# Side-chain swaps in a nanobody against an HTH hxlR-type protein

The target is an HTH hxlR-type domain-containing protein from Pseudomonadota: MKNQTIEPRVYDEDECAGCTGPEPIDILRFQRAIRAITGKWKIEIVCILVEGPLRFGELRRRLPGVTQHMLTEQLRDLANNGIVIRNAFAEIPPRVEYELSQAGIDLMPMLREMRDWMLKYEHQLTAP

The starting nanobody, numbered sequentially along its chain: EVQLVESGGGLVQAGGSLRLSCVASGIDIDDTLMAWYRQPPGNERDWVATILGSETVYADSVKGRFTVSRDNAKNTLYLQMNSLEPEDTATYYCWDGATDIWGQGTLVTVSS

Predicted structure:
């Protein structure tokens, strides 16, 4: 009677040892974390700031094609999410710099893992 | 786009007073570090005054004569210049530290 082929890729506990789905609130927390770094220029900004603090103009020069408006918005979003810190120094002459927070620095291992995953499977993941 | 537009420059006699304005658009100046600079004819741009929150810092050459202030409702930075001297003759520029943006400048000429 059964002529249908079933692909049991997603099934029983033995096939997904340790796959204990996250709690509903943990999913919301994870989604919020992902949104904090998703969007135009955000990952690029984080990667550039790994090497140390930069002024706005230095960041803009390292991001070909970014507009002043877009960079302003992305830095504000990253700062509001605790990933980037804006430091203002009323020294002579005055200076304003952007740097990664500790939370921003701690994102780097995750980003490297994602890069490695993409490189391993890029032939399967190619679009369109 | 962030823009800064200075105004209020002009010709004034030594000992006189002048107030410069810098109207910002595209940013909220309430919590940013902003500064006034000036460029005397034939010279480099020199720092004049800084404002960050309620903190202000002045160059020694203008201390006691110049006052920087901010009107958040108008998104405008001011420089009140009193007891002007011929050495204060310069193009005055507004600068926003968060965006590294300069205004186009306003010329102040102090005649003896």
């Amino acid at each position: 009677m059964k002529n249908q082929t079933i692909e049991p890729r997603v099934y029983d506990e033995d096939e997904c040892a340790g796959c204990t789905g996250p709690e509903p609130i943990d999913i919301l927390r994870f989604q919020r974390a992902i949104r904090a770094i998703t969007g135009k220029w955000k990952i690029e900004i984080v990667c550039i700031l790994v090497e140390g603090p930069l002024r706005f103009g230095e960041l803009r020069r390292r991001l070909p094609g970014v507009t002043q408006h877009m960079l302003t918005e992305q830095l504000r979003d990253l700062a509001n999410n605790g990933i980037v810190i804006r430091n203002a120094f009323a020294e002579i002459p005055p200076r304003v710099e952007y740097e990664l927070s500790q939370a921003g620095i701690d994102l780097m291992p995750m980003l490297r893992e994602m890069r490695d995953w993409m490189l391993k499977y890029e032939h399967q993941l190619t679009a369109p | 786009e962030v823009q800064l537009v200075e105004s209020g420059g002009g010709l004034v006699q030594a000992g006189g007073s002048l107030r410069l304005s810098c109207v910002a658009s595209g940013i909220d100046i309430d919590d940013t570090l902003m500064a006034w600079y000036r460029q005397p004819p034939g010279n480099e741009r020199d720092w004049v005054a800084t404002i960050l929150g309620s903190e202000t810092v002045y160059a020694d050459s203008v201390k006691g004569r110049f006052t920087v202030s901010r009107d958040n409702a108008k998104n405008t930075l001011y420089l009140q210049m009193n007891s002007l001297e011929p050495e204060d003759t310069a193009t005055y520029y507004c600068w926003d530290g968060a965006t590294d943006i300069w205004g186009q400048g306003t010329l102040v000429t102090v005649s003896s």

All structures and binding effects here are computed, not measured, and may be mistaken.

(1) The first variant is T32D+A98D. In the binder, T32 of CDR1 grazes target R86, and A98 of CDR3 makes a backbone hydrogen bond to target Y98. Predicted affinity increases, making this the working design. D32 forms a salt bridge with target R76, while D98 keeps the backbone bond, bridges to target R86 and rests against target V96. Pairing acids with arginines probably helps, though neither swap is tested alone.

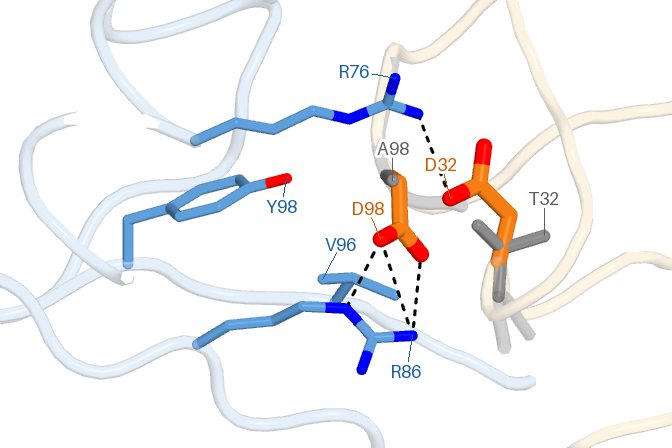
T32D+A98D, with old side chains gray, new ones orange, and target R76, R86, V96 and Y98 blue. Each close-up shows one of several predicted models, with close polar atoms joined by dashes; a bond that most other predictions lack is treated as absent in the text.

(2) D31N+A35F changes CDR1, where D31 has a backbone hydrogen bond to target R86 and A35 lightly contacts target P94. The predicted effect is strongly negative. No reliable binding pose emerges, so crowding by phenylalanine and loss of charge are only possible causes.

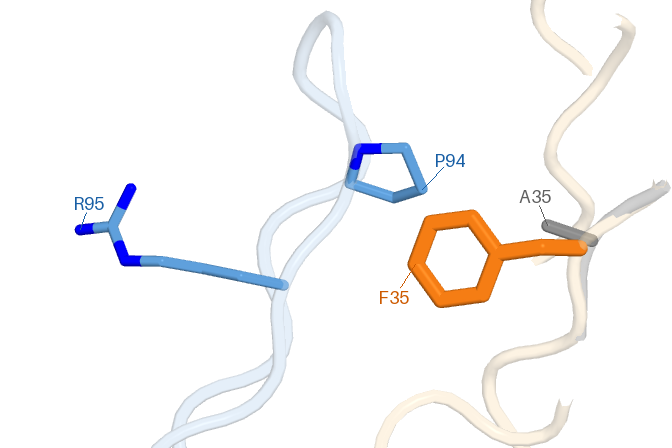
A35F overlaid on the earlier pose, near target P94 and R95.

(3) V57L lengthens a CDR2 residue lying against target I92. The swap is predicted to be neutral and is not kept. Leucine contacts target E91 instead, apparently trading one loop contact for a comparable one.

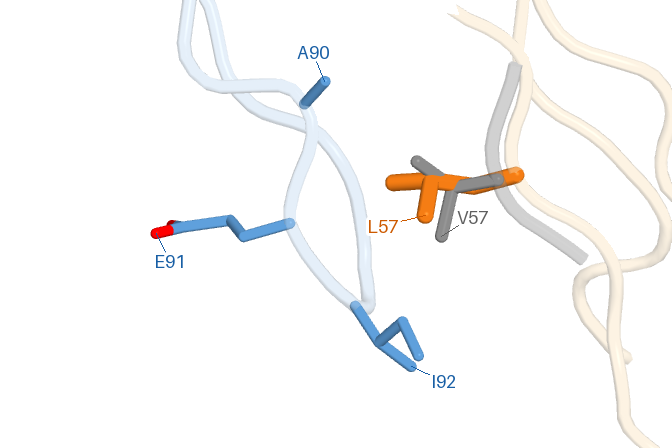
V57L beside target A90, E91 and I92.

(4) D100E extends a CDR3 acid that pairs with target R55, contacts target F56 and hydrogen-bonds to the target's G57 backbone. The modelled interface improves, and E100 joins the working design. These interactions persist, and binder T99 gains a backbone hydrogen bond to target Q68. The extra methylene may let the loop settle more comfortably.

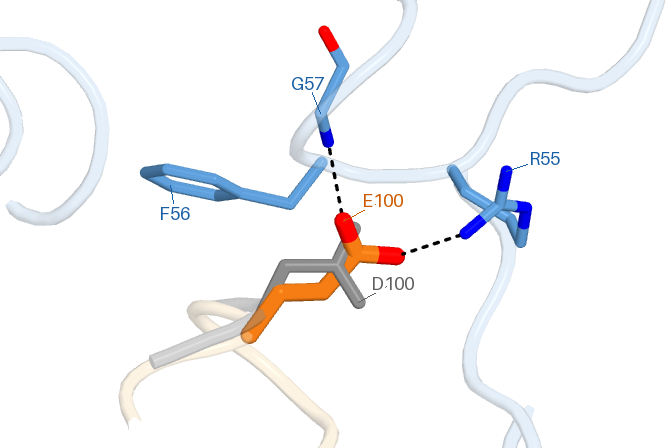
D100E with target R55, F56 and G57.

(5) A35T+D98E enlarges both the alanine near target P94 and the aspartate against target R86 and V96. Predicted affinity decreases sharply. T35 meets P94 and E98 retains the salt bridge, but its V96 contact is gone, as are the binder's backbone bonds to target Q68 and H69. Added bulk at either site may displace the binder.

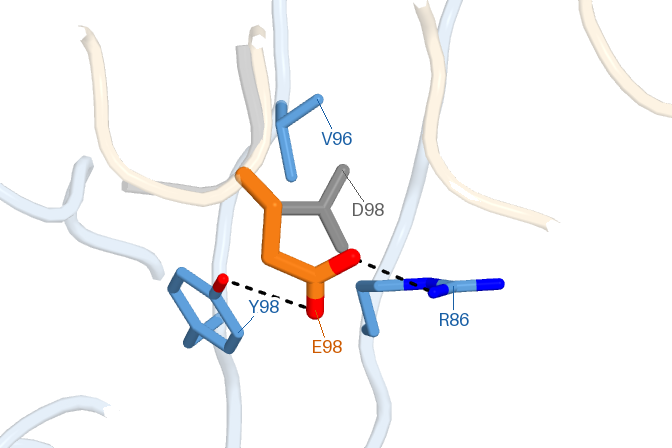
D98E with target R86, V96 and Y98.

(6) D32N+E55T+G97S spans all three CDRs. Binder D32 pairs with target R76, while binder E55 and G97 only brush target A90 and V96, respectively. The combination is predicted to be highly deleterious. The binder cannot be placed with confidence, so contacts offer no explanation, although neutralizing D32 is a plausible contributor.

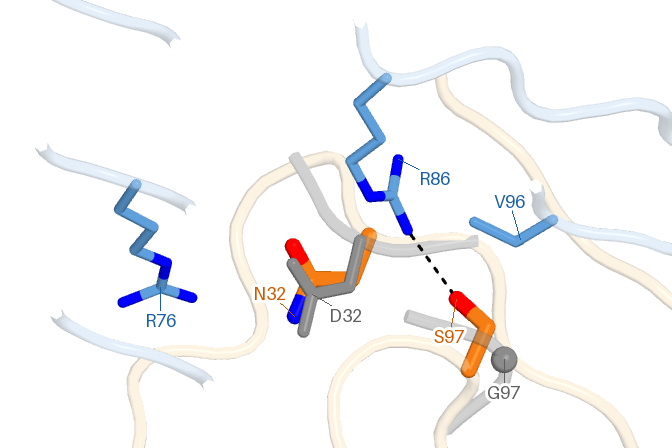
D32N+G97S near target R76, R86 and V96.

(7) In D28G+G97A+D98G, the outgoing residues supply a backbone bond to target R76, a faint contact with target V96 and the salt bridge to target R86, respectively. The modelled interface deteriorates greatly. A97 nestles against target R95 and V96, but G28 loses its contact, G98 keeps only its backbone bond, and binder D32 switches from R76 to R86. The new packing seemingly cannot replace the lost polar interactions.

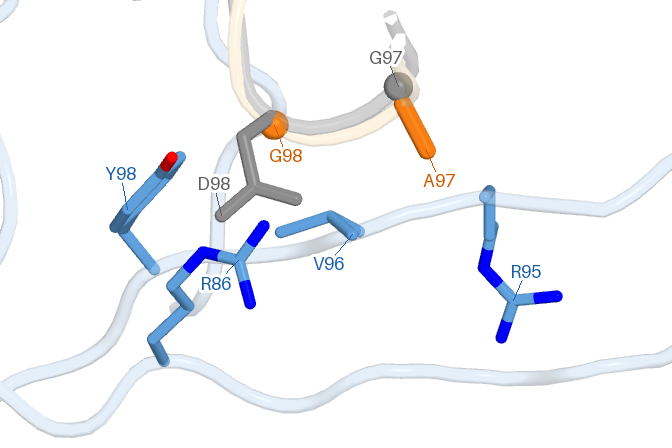
G97A+D98G with target R86, R95, V96 and Y98.

(8) Next comes G26L+D32N+T50N. Binder G26 has a backbone bond to target H69, D32 pairs with target R76, and T50 in CDR2 lies against target A90 and P94. The predicted effect is negative. N50 hydrogen-bonds to the target's E91 backbone, but the H69 bond and R76 salt bridge vanish, which probably outweighs that gain.

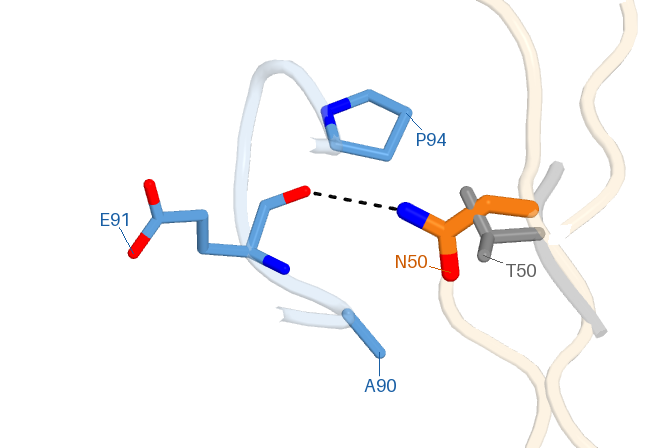
T50N beside target A90, E91 and P94.

(9) V57L+T99I+I101L alters CDR2 and CDR3. Binder V57 now skims target A90, T99 contacts target F56 and T72 with a backbone bond to target Q68, and I101 leans on Q68. Predicted affinity increases, and all three swaps enter the working design. L57 settles against A90, I99 keeps its packing without the bond, L101 nearly leaves Q68, and binder I27 reaches T72. Better nonpolar packing may be responsible, but no single swap can be credited.

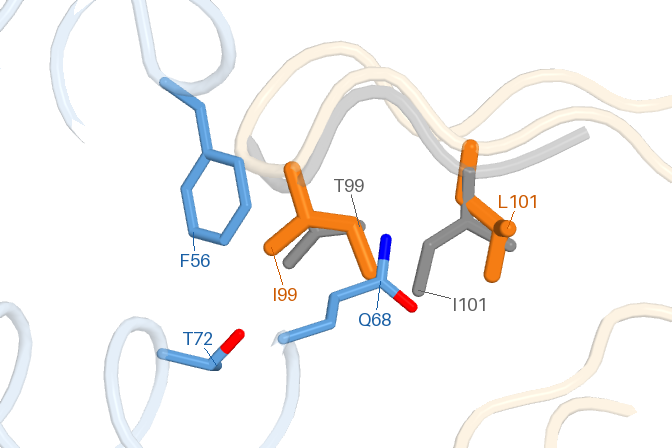
T99I+I101L with target F56, Q68 and T72.

(10) G97H+D98T+I99V rewrites a CDR3 stretch in which G97 lies near target V96, D98 pairs with target R86, and I99 contacts target F56 and T72. Predicted affinity decreases steeply. Without a dependable pose the cause is uncertain, though the variant both removes a charge and puts a ring where there was no side chain.

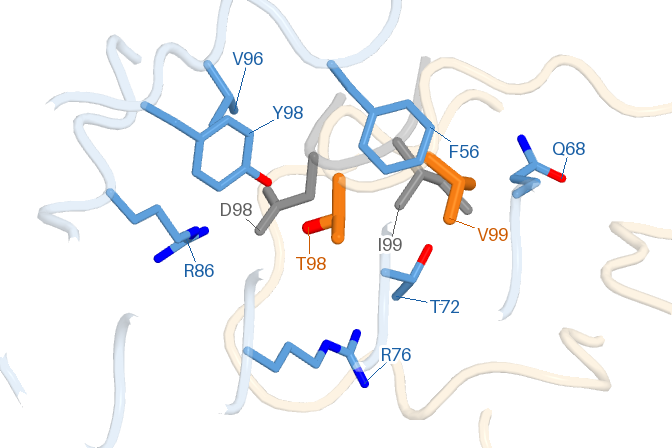
D98T+I99V overlaid on the earlier pose, near target F56, T72, R86 and V96.

(11) E100Q+L101R replaces the glutamate paired with target R55 and the leucine just reaching target Q68. The modelled interface deteriorates. Q100 hydrogen-bonds to the target backbone at F56 and G57 but has no salt bridge, and R101 gains nothing. The shift toward positive charge likely suits this arginine-rich surface poorly.

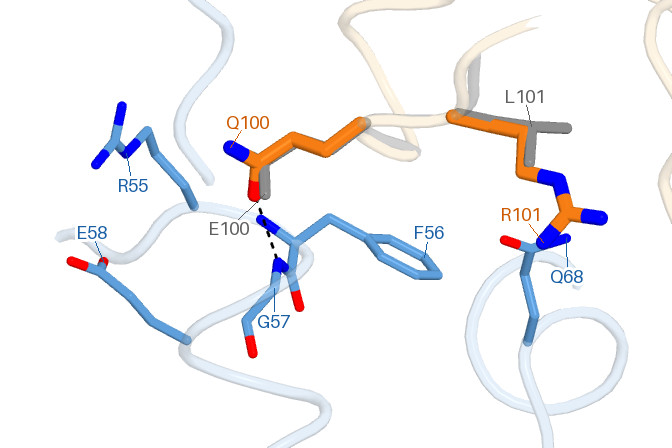
E100Q+L101R with target R55, F56, G57 and Q68.

(12) D98W puts a large aromatic group in place of the acid against target R86 and V96. The swap is predicted to be strongly deleterious. Tryptophan touches both and adds target A88, yet the salt bridge is lost, along with the backbone bonds of binder D28 and D31. This site appears to value charge and compactness over extra surface.

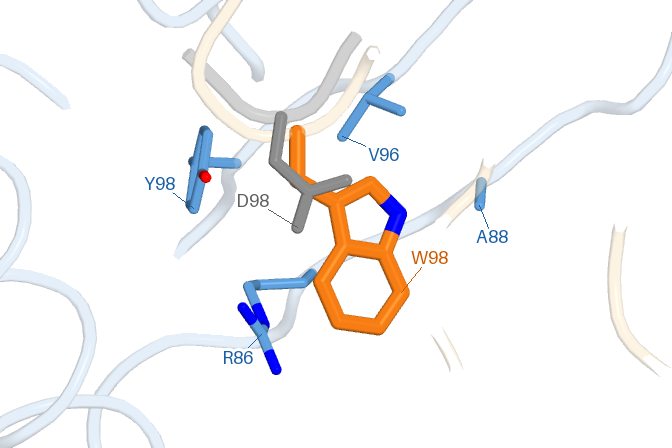
D98W among target R86, A88, V96 and Y98.

(13) D98A+E100D returns the partners of target R86 and R55 to their starting identities. The predicted effect is markedly negative. D100 still pairs with R55, whereas A98 loses the salt bridge and its contact with target V96. Binder D32 picks up R86, apparently without making up for the two reversions.

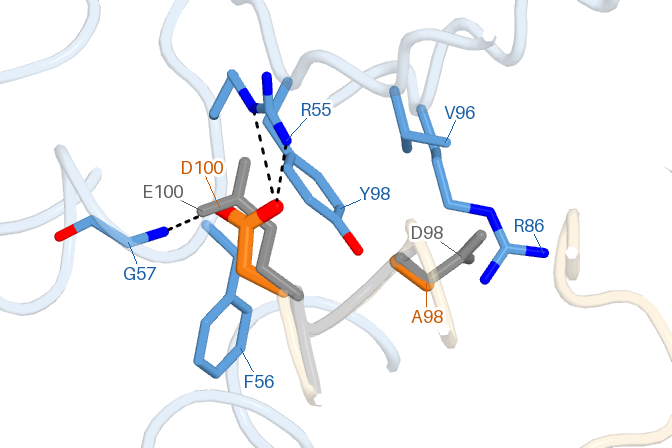
D98A+E100D with target R55, F56, G57, R86 and V96.

(14) L101N places an amide where leucine scarcely meets target Q68. Predicted affinity decreases substantially. N101 hydrogen-bonds to Q68 and other contacts appear, but binder V2, I27 and D28 lose their contacts with target H69, T72 and R76, respectively. The new bonds may come at the cost of a less favorable overall fit.

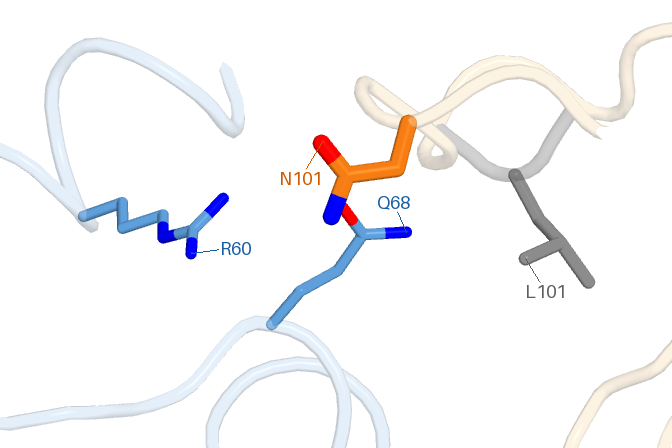
L101N near target R60 and Q68, with the old binder overlaid on the new pose.

(15) T50E+D98I adds an acid at a position now only grazing target A90 and P94, and removes the one paired with target R86. The pair is predicted to be severely deleterious. No trustworthy pose is found; losing the salt bridge or placing charge beside a nonpolar patch could each contribute.

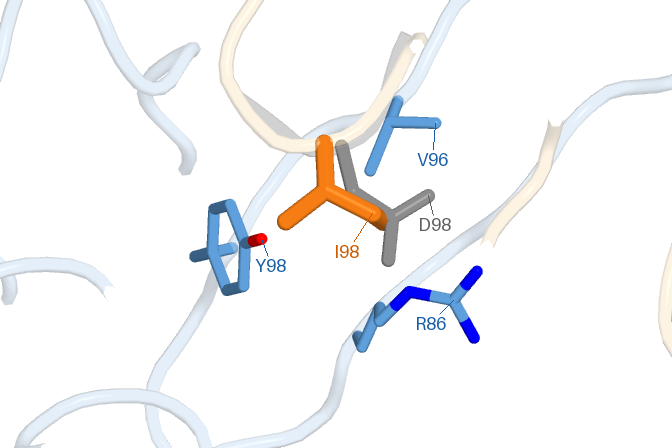
D98I with target R86, V96 and Y98.

(16) L101T tries a small hydroxyl-bearing residue in place of the leucine bordering target Q68. Predicted affinity is essentially unchanged, so leucine stays. T101 hydrogen-bonds to Q68 while binder V2 and I27 lose contact with target H69 and T72, and these changes may cancel out.

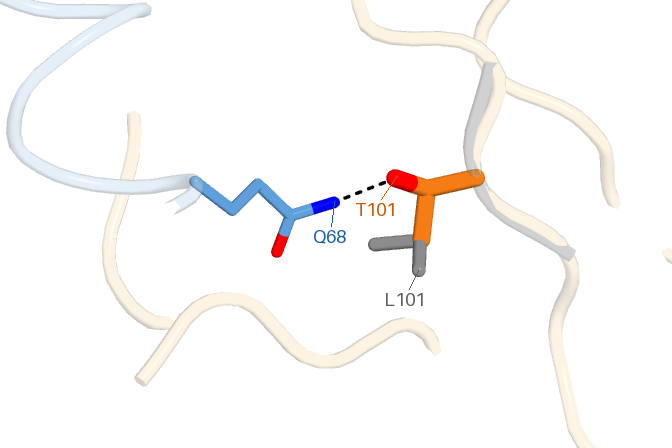
L101T beside target Q68.

The best design overall is variant 9, carrying T32D+V57L+A98D+T99I+D100E+I101L, with a modelled interface greatly improved over the start: EVQLVESGGGLVQAGGSLRLSCVASGIDIDDDLMAWYRQPPGNERDWVATILGSETLYADSVKGRFTVSRDNAKNTLYLQMNSLEPEDTATYYCWDGDIELWGQGTLVTVSS

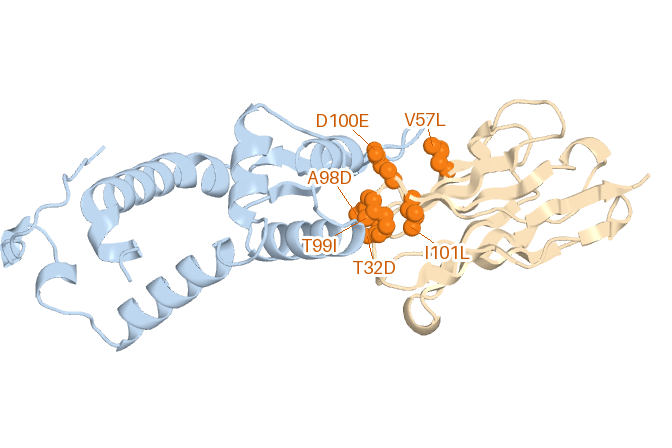
The final complex, with the target pale blue, the binder pale orange and the changed side chains as orange spheres.

The predictions favor a binder that meets the target's arginines with acids: D32 for target R76, D98 for target R86 and E100 for target R55. Length seems to matter too. Glutamate outperforms aspartate at binder position 100, whereas every variant replacing D98 fares far worse, although only tryptophan is tested alone there.

Around these charges, the models favor nonpolar packing. Binder L33, W47, L52, L57 and W95 cover the target stretch from A88 to V96, while binder I99 lies against target F56 and T72, and binder I27 also meets T72. Backbone bonds from binder D28, D31 and D98 complete the arrangement.

The predictions argue against neutralizing the paired acids and, more tentatively, against enlarging binder positions 35 and 97, which change only alongside other swaps. Position 101 accepts leucine or threonine but disfavors asparagine, so a new hydrogen bond should be weighed against the contacts lost elsewhere.